# Side-chain choices in a minibinder for a bacterial universal stress protein

The binder covered a largely hydrophobic surface of a bacterial universal stress protein, made up of the target's C-terminal strand, the helices on either side of it and its N-terminus. The third strand of the 69-residue minibinder paired with that target strand through backbone hydrogen bonds.

Target sequence: MFKRILVGLDGSAGSKRALSAAIRLAAEQGAELIAVSVEERLPHYAAMVGEVEEAKQQANEYFARVQREAYDRAKQAGIELRCVTLAGHAAQRIVEYANAEKVDLLVLGHSGHTGVWGQFLGTTADKIVRHAPCSVLIVR

Starting binder sequence: MKLRRVKDVYLVQDPYASFSEEVREYGGGPDIVVIWLRGLSEKELLRIARILNKKVVVWNIELAEKARQ

Structure prediction before any mutation:
Amino acid sequence: MFKRILVGLDGSAGSKRALSAAIRLAAEQGAELIAVSVEERLPHYAAMVGEVEEAKQQANEYFARVQREAYDRAKQAGIELRCVTLAGHAAQRIVEYANAEKVDLLVLGHSGHTGVWGQFLGTTADKIVRHAPCSVLIVR
Amino acid sequence: MKLRRVKDVYLVQDPYASFSEEVREYGGGPDIVVIWLRGLSEKELLRIARILNKKVVVWNIELAEKARQ
């Protein structure tokens, strides 16, 4: 039985499937649901070309849109989704957050996306799973 | 690679298997759910599989670490 579920959101199809599973589990168990997005640090290359502020603004707008959609979907299922955005290394920040908030289930998507959530078939997910303070559910 | 099955729950017991490789080899199609779990019982795993209407593949990292000794 889970009381506090954390789901990773990056806007990918995998993360959307993870969100759907997390909503169903939270609704069936009466658990609190938190969605986390991680803005990775801007690469040194971006800082060198003077585009740091534009890249940061685009990332902020993207994650705000992802989280708004997630909030609306959870609300349709009767769940008041709490959304947070963290900055830094995705695996580290998610593990630290899960520990600090006493999360008892972490839900992640299996990434087919080239980007944020483990493009090499779960490299980020593998790091999270190995260090998570709680059970991890990988949704395909 | 050793896989134990209880209904819609599959337990991966190979301590050296890559999480990503296990998903590809045993997960199969789009309705496969892979769980890595600490301390969950088979009953809880079956409940998760039922709620999600998906097959559950479980990789237990505690078992993998113990077997490496």
């Amino acid at each position: 039985m889970f009381k506090r579920i954390l789901v990773g959101l990056d806007g990918s199809a995998g993360s959307k499937r993870a969100l759907s599973a997390a909503i169903r589990l939270a609704a069936e168990q009466g658990a609190e649901l938190i969605a986390v997005s991680v803005e990775e640090r801007l690469p040194h290359y971006a800082a060198m070309v003077g585009e740091v502020e534009e890249a940061k603004q685009q990332a902020n707008e993207y994650f705000a849109r992802v989280q708004r959609e997630a909030y609306d979907r959870a609300k349709q299922a009767g769940i008041e989704l709490r959304c947070v955005t963290l900055a830094g290394h995705a695996a580290q920040r998610i593990v630290e957050y899960a520990n600090a908030e006493k999360v008892d289930l972490l839900v992640l998507g299996h990434s087919g996306h080239t980007g944020v959530w483990g493009q090499f078939l779960g490299t980020t997910a593998d790091k999270i799973v190995r260090h998570a303070p709680c059970s991890v559910l990988i949704v395909r | 690679m050793k896989l134990r099955r209880v209904k819609d729950v599959y337990l991966v017991q190979d301590p050296y298997a890559s999480f990503s490789e296990e998903v590809r080899e045993y997960g199969g199609g789009p309705d496969i759910v892979v769980i890595w779990l600490r301390g969950l019982s088979e009953k809880e795993l079956l409940r998760i599989a039922r709620i999600l209407n998906k097959k559950v593949v479980v990789w237990n990292i505690e078992l993998a670490e113990k077997a490496r000794q």

All structures and effects described here came from computation rather than experiment. Each variant was made by mutating the running best binder and was compared with it.

## 1. Trp36Ala

Trp36Ala, in the binder's third strand, was predicted to be beneficial. Like tryptophan, alanine packed against target Val129 and formed a backbone hydrogen bond with target Val136. Elsewhere, binder Phe19 reached Val129, while binder Ser20 and Gly27 gained backbone hydrogen bonds to target Asp126 and Arg140, respectively. Removing the bulky indole probably let the binder's first helix settle against the target. The mutation was carried forward.

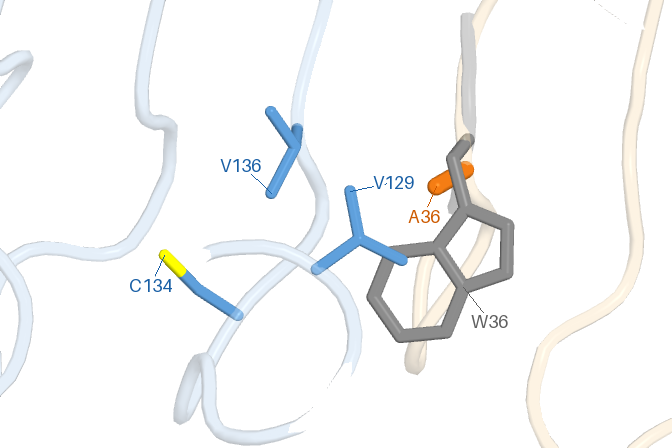
Trp36Ala with target Val129, Cys134 and Val136, showing the old side chain in gray, the new one in orange and target residues in blue. Here and below, any dashes link polar atoms that lie close in one sampled model; only those that persist from model to model count as bonds in the text.

## 2. Leu11Phe

In the second strand, Leu11Phe was predicted to strengthen binding greatly. Neither residue made a persistent contact with the target, so the contacts did not explain the gain. The aromatic ring may have improved packing within the binder itself. This variant became the running best.

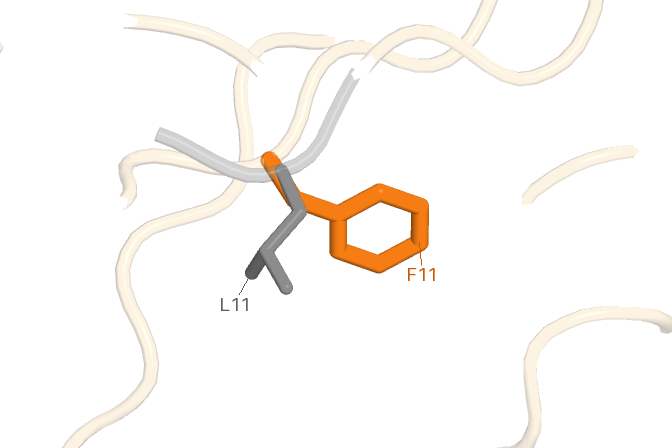
Leu11Phe, with no target residue near enough to be drawn.

## 3. Arg38Ala

Arg38Ala, in the loop after the third strand, was computed to be highly unfavorable. Arginine had hydrogen-bonded to the backbone of target Ala132, rested against target Cys134 and made a backbone hydrogen bond to target Ser135. Alanine only grazed Ser135. A long side chain able to donate hydrogen bonds apparently secured this end of the paired strands, and Arg38 was retained.

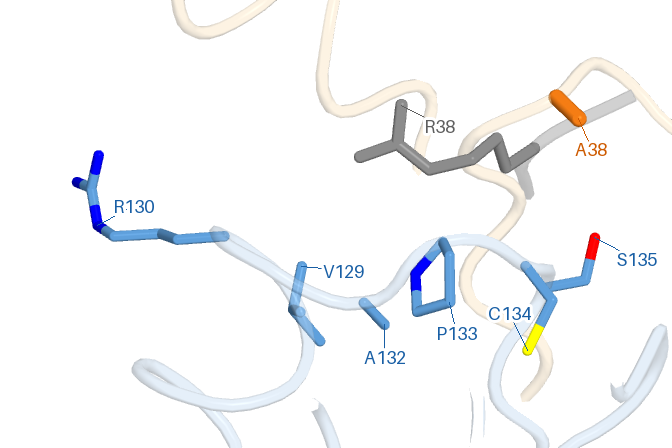
Arg38Ala with target Val129, Arg130 and Ala132 through Ser135.

## 4. Ile35Arg

The third-strand mutation Ile35Arg was predicted to weaken binding severely. Isoleucine had lain against target Ser135 and Leu137. Arginine instead hydrogen-bonded to the backbone of target Val129, Ala132 and Cys134, in a shifted pose where binder Ser20 lost its bonds to target Asp126. The charged group was probably ill suited to the site beside Leu137, and its new bonds did not make up for the rearrangement. Ile35 stayed.

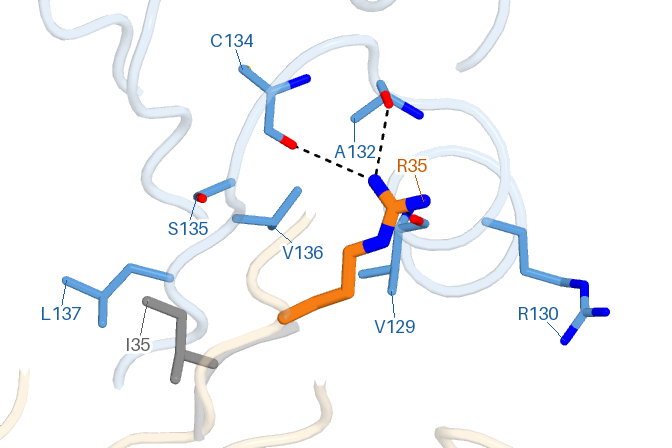
Ile35Arg with target residues including Val129, Ala132, Cys134, Ser135 and Leu137.

## 5. Arg47Trp

Arg47Trp, in the second helix, was predicted to be deleterious. Arginine had packed only against target Met1, whereas tryptophan also reached target Phe2, Leu25, Glu28 and Gln29. However, binder Ile51 lost contact with Gln29, and binder Ser20 no longer bonded to target Asp126. The broader local packing seemed to come at the expense of the overall fit, and the mutation was dropped.

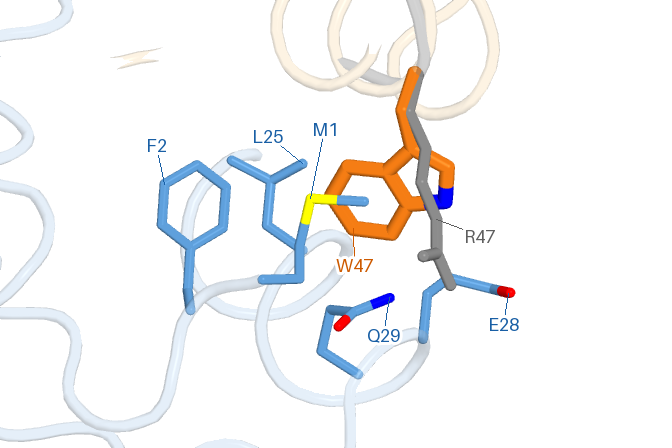
Arg47Trp with target Met1, Phe2, Leu25, Glu28 and Gln29.

## 6. Ala36Leu

Enlarging position 36 with Ala36Leu was predicted to diminish binding. Leucine kept alanine's contacts and added target Ile138, but binder Phe19 left target Val129 and binder Ser20 lost its backbone bond to target Asp126. Both interactions had appeared when tryptophan was removed, suggesting that bulk here obstructed the first helix. Alanine remained.

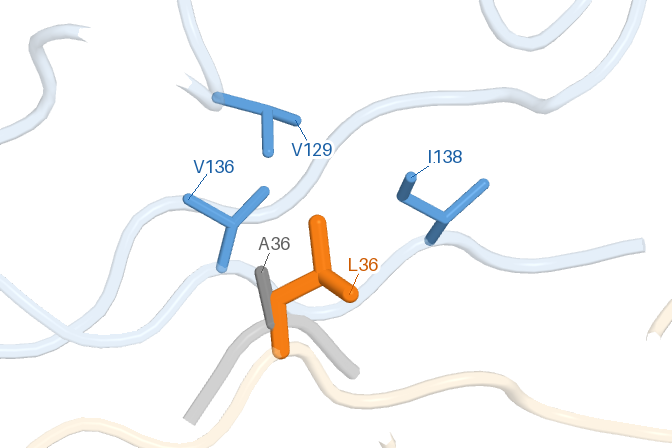
Ala36Leu with target Val129, Val136 and Ile138.

## 7. Phe19Met, Arg38Glu and Leu40Phe

Phe19Met in the first helix, combined with the loop mutations Arg38Glu and Leu40Phe, was predicted to be strongly deleterious. The variant could not be placed reliably on the target, leaving its contacts unknown. In the running best, Phe19 covered target Ala125, Val129 and Ile138, and Leu40 met target Phe2 and Ser135. Glutamate could not donate arginine's hydrogen bond to target Ala132, a plausible liability, although the three effects were not separated. None of the mutations was kept.

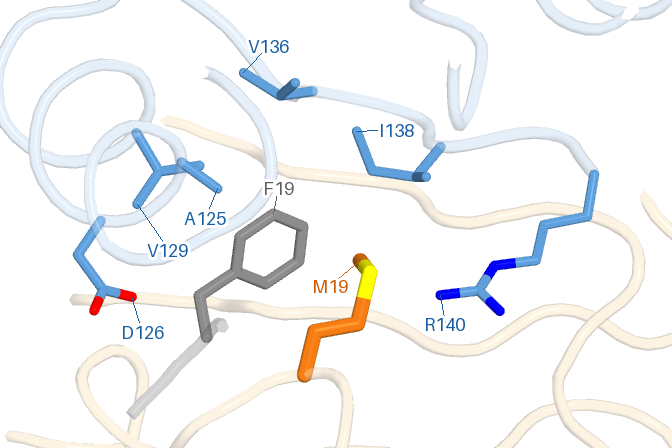
Phe19Met, with the variant overlaid on the earlier design's pose, near target residues including Ala125, Asp126, Val129 and Ile138.

## 8. Val23Trp

Val23Trp, in the first helix, was predicted to weaken binding sharply. Valine had packed against target Ile138, but tryptophan found no lasting partner. Binder Phe19 also lost target Val129, and binder Ser20 lost its bonds to target Asp126. The indole was probably too large to fit between this helix and the target, and Val23 was retained.

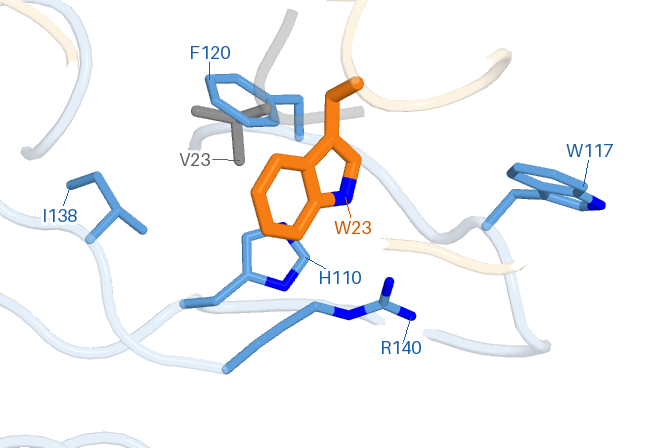
Val23Trp with target His110, Trp117, Phe120, Ile138 and Arg140.

## 9. Ser18Phe, Val23Leu and Val33Ala

Together, Ser18Phe in a loop, Val23Leu in the first helix and Val33Ala in the third strand were computed to be unfavorable. Phe18 lacked serine's light contact with target Asp126, and Ala33 only skimmed target Leu137 and Val139, where valine had packed. Leu23 and binder Phe19 lay against target Trp117 instead of Ile138. Either the altered helix contacts or the thinner strand packing could have contributed. The running best was unchanged.

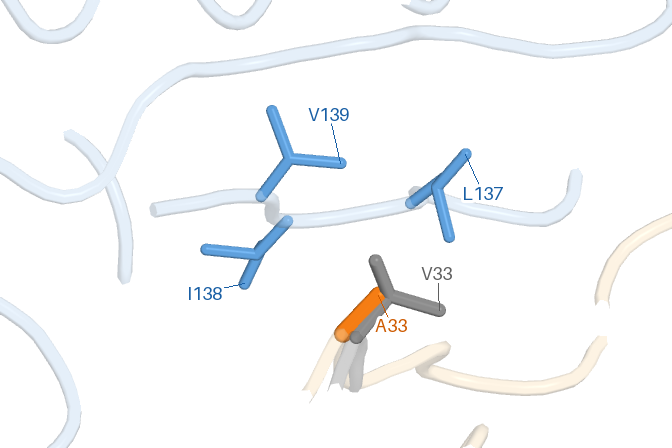
Val33Ala with target Leu137, Ile138 and Val139.

## 10. Leu52Phe

In the second helix, Leu52Phe was predicted to diminish binding greatly. Phenylalanine preserved leucine's contacts with target Ala21 and Leu25 and extended to target Leu137. Yet binder Val33, Leu40 and Ile51 parted from target Val139, Ser135 and Gln29, respectively. The rigid ring may have acted as a wedge in a space that leucine already filled. It was not adopted.

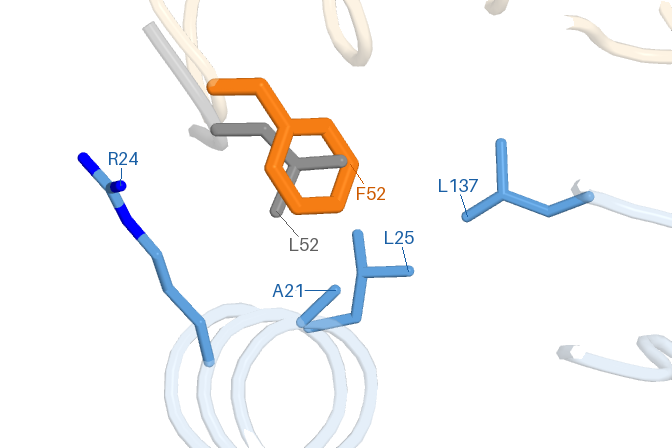
Leu52Phe with target Ala21, Arg24, Leu25 and Leu137.

## 11. Ser18His

Ser18His, just before the first helix, was computed to be very unfavorable. Serine had only brushed target Asp126, and histidine made no stable contact. The pose nevertheless moved, with binder Phe19 losing target Val129 and Ile138, and binder Ser20 its backbone bond to Asp126. Serine often caps the start of a helix, so it may have helped position these neighbors. Ser18 was kept.

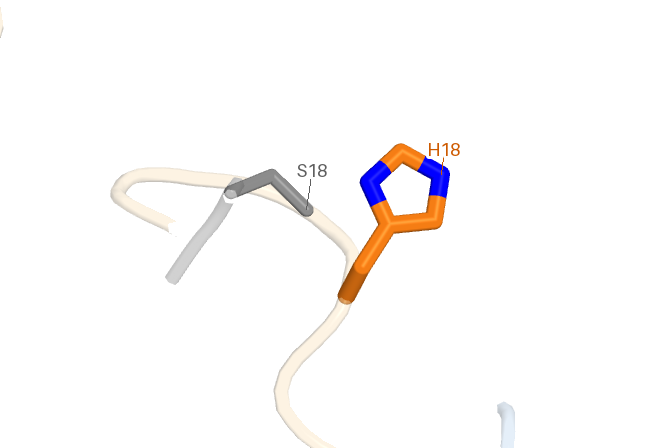
Ser18His, with the old binder overlaid on the new pose and no target residue near enough to be drawn.

## 12. Gly29Asp

The loop mutation Gly29Asp was predicted to boost binding. Both residues made only glancing contact with target Arg140, and no salt bridge appeared to account for the gain. Aspartate might have offered longer-range attraction to that arginine or restricted a flexible loop. Asp29 joined Ala36 and Phe11 in the running best.

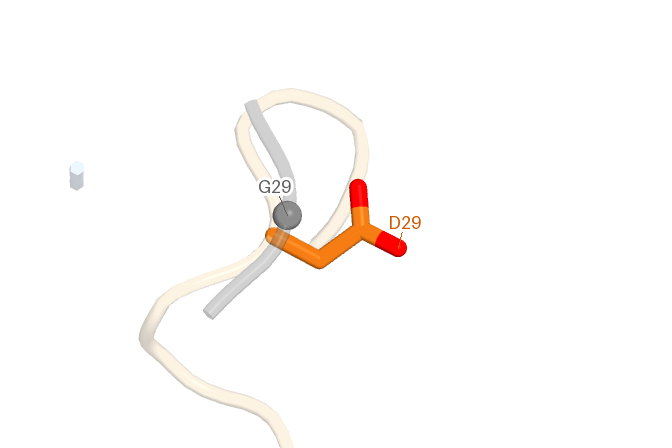
Gly29Asp, with no target residue within drawing distance.

## 13. Ile35Lys

Ile35Lys was predicted to be highly deleterious. Lysine gave up isoleucine's packing against target Ser135 and Leu137 and lay against target Val129. The pose shifted and the strands paired differently, with binder Lys35 and Val33 forming backbone bonds to target Val136 and Ile138, respectively. As with arginine, a charged side chain here appeared incompatible with the original strand alignment. The variant was set aside.

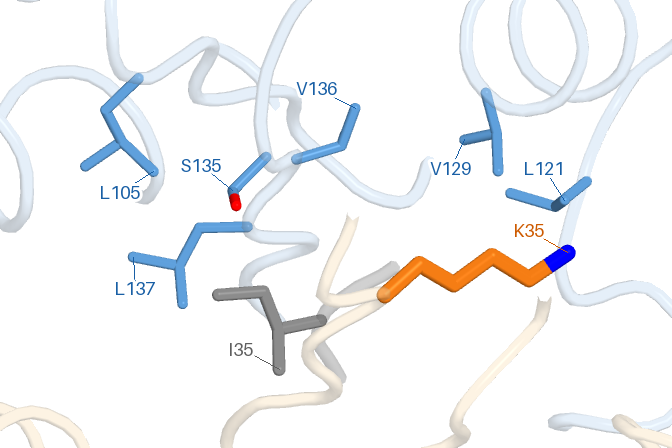
Ile35Lys with target Leu105, Leu121, Val129, Ser135, Val136 and Leu137.

## 14. Ala36Arg

At the next strand position, Ala36Arg was predicted to weaken binding drastically. Arginine retained alanine's contacts, packed against target Arg130 and hydrogen-bonded to the backbone of target Val129 and Arg130. Meanwhile, binder Phe19 and Ser20 lost their backbone bonds to target Asp126. Like tryptophan and leucine, arginine probably took up room needed by the first helix. Ala36 again remained.

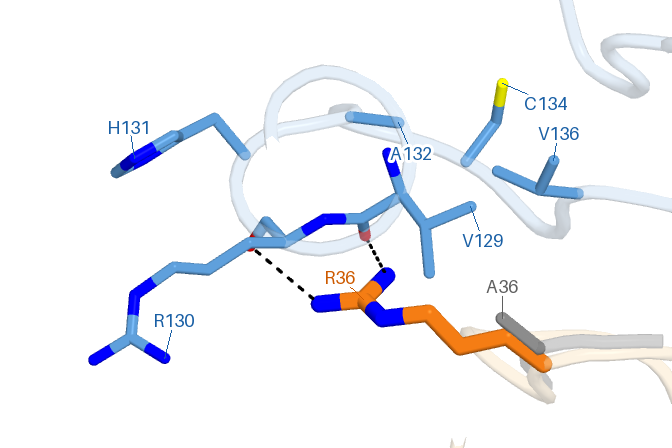
Ala36Arg with target Val129 through Ala132, Cys134 and Val136.

## 15. Ala36Gly, Leu52Phe and Ile61Val

The combination of Ala36Gly, Leu52Phe and the third-helix mutation Ile61Val was computed to be strongly unfavorable. Glycine lost the packing against target Val129 and the backbone bond to target Val136. Phe52 met target Arg24 as well as Ala21 and Leu25, while Val61, like isoleucine, scarcely reached Val129. A new salt bridge between binder Arg47 and target Glu28 did not compensate. Leu52Phe had fared badly alone, so any additional cost of glycine's flexibility remained uncertain. All three were discarded.

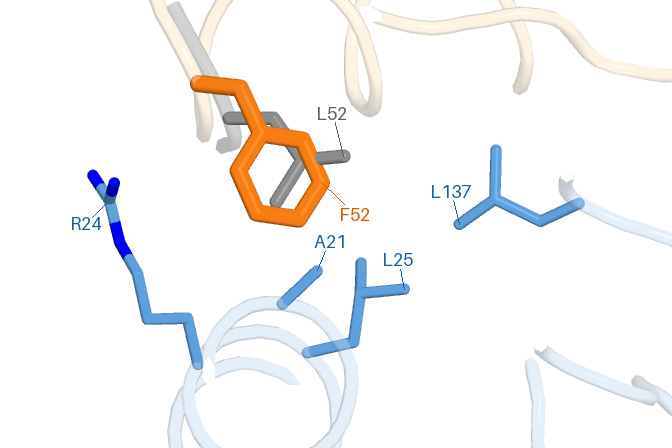
Leu52Phe in the combined variant, with target Ala21, Arg24, Leu25 and Leu137.

## 16. Arg47Lys

Arg47Lys was predicted to be essentially neutral. In this background, both side chains made only marginal contact with target Met1 and Gln29, although the variant lost a contact between binder Arg38 and target Pro133. The two flexible, positively charged residues seemed interchangeable at this edge of the interface. The running best kept arginine.

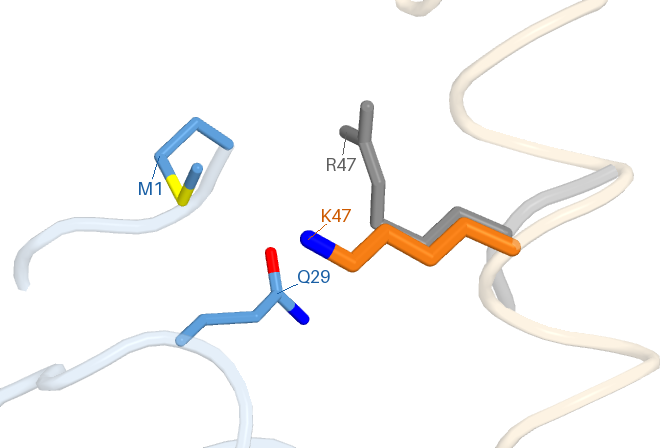
Arg47Lys with target Met1 and Gln29.

## 17. Leu37Ala, Glu44Met and Trp59Tyr

Leu37Ala in the third strand, Glu44Met in the second helix and Trp59Tyr in the fourth strand were jointly predicted to strengthen binding. Position 37 still only grazed target Ser135. Met44 packed against target Met1 as glutamate had, perhaps offering a better nonpolar match. Tyr59 made less contact with target Val129 than tryptophan had, and binder Ile61 now packed there. Binder Arg38 and Leu40 lost contacts with target Pro133 and Ser135, respectively. No single mutation could be credited, and all three were carried forward.

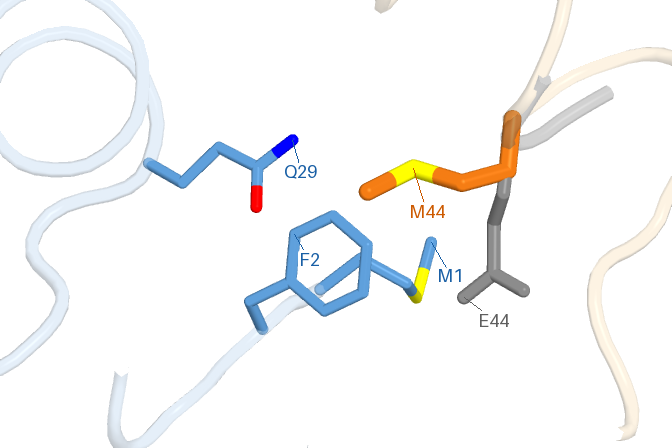
Glu44Met with target Met1, Phe2 and Gln29.

## The resulting design and the target's preferences

The best design overall was variant 17, carrying Leu11Phe, Gly29Asp, Trp36Ala, Leu37Ala, Glu44Met and Trp59Tyr. It was computed to be far more favorable than the start, and its interface was predicted with confidence.

Final binder sequence: MKLRRVKDVYFVQDPYASFSEEVREYGGDPDIVVIAARGLSEKMLLRIARILNKKVVVYNIELAEKARQ

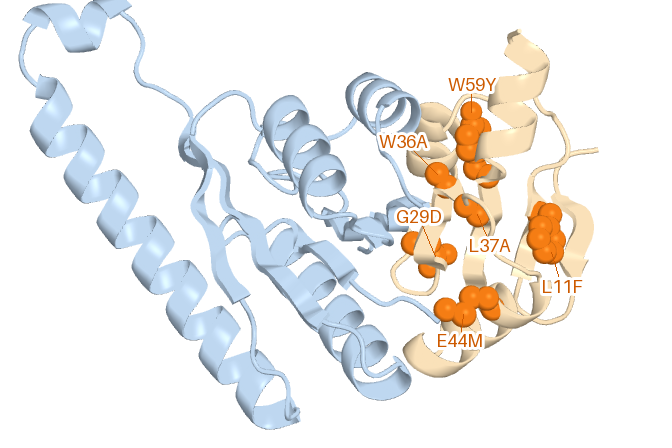
The final complex, with the target in pale blue, the binder in pale orange and side chains that differ from the start as orange spheres.

The predictions favored a binder strand paired through the backbone of positions 34 and 36 with target Ile138 and Val136. Along it, hydrophobic Val33 and Ile35 covered target Leu137, alanine suited position 36, and Arg38 donated a hydrogen bond to the backbone of target Ala132.

On one flank, binder Phe19 and the compact Val23 covered the patch formed by target Ala125, Val129 and Ile138, while binder Ser20 bonded to target Asp126, a link lost in many unfavorable variants. On the other, nonpolar binder residues Leu40, Met44, Ile48, Ile51 and Leu52 covered the target's N-terminus and the helix bearing Leu25. Binder Phe11, Ser18 and Asp29 were preferred despite little or no direct contact.

The predictions argued against positive charge at binder position 35, truncation at 38, larger side chains at 18, 23, 36 and 52, and tryptophan at 47. They repeatedly favored side chains that preserved the fit of the strand and both flanks over larger ones that added local contacts.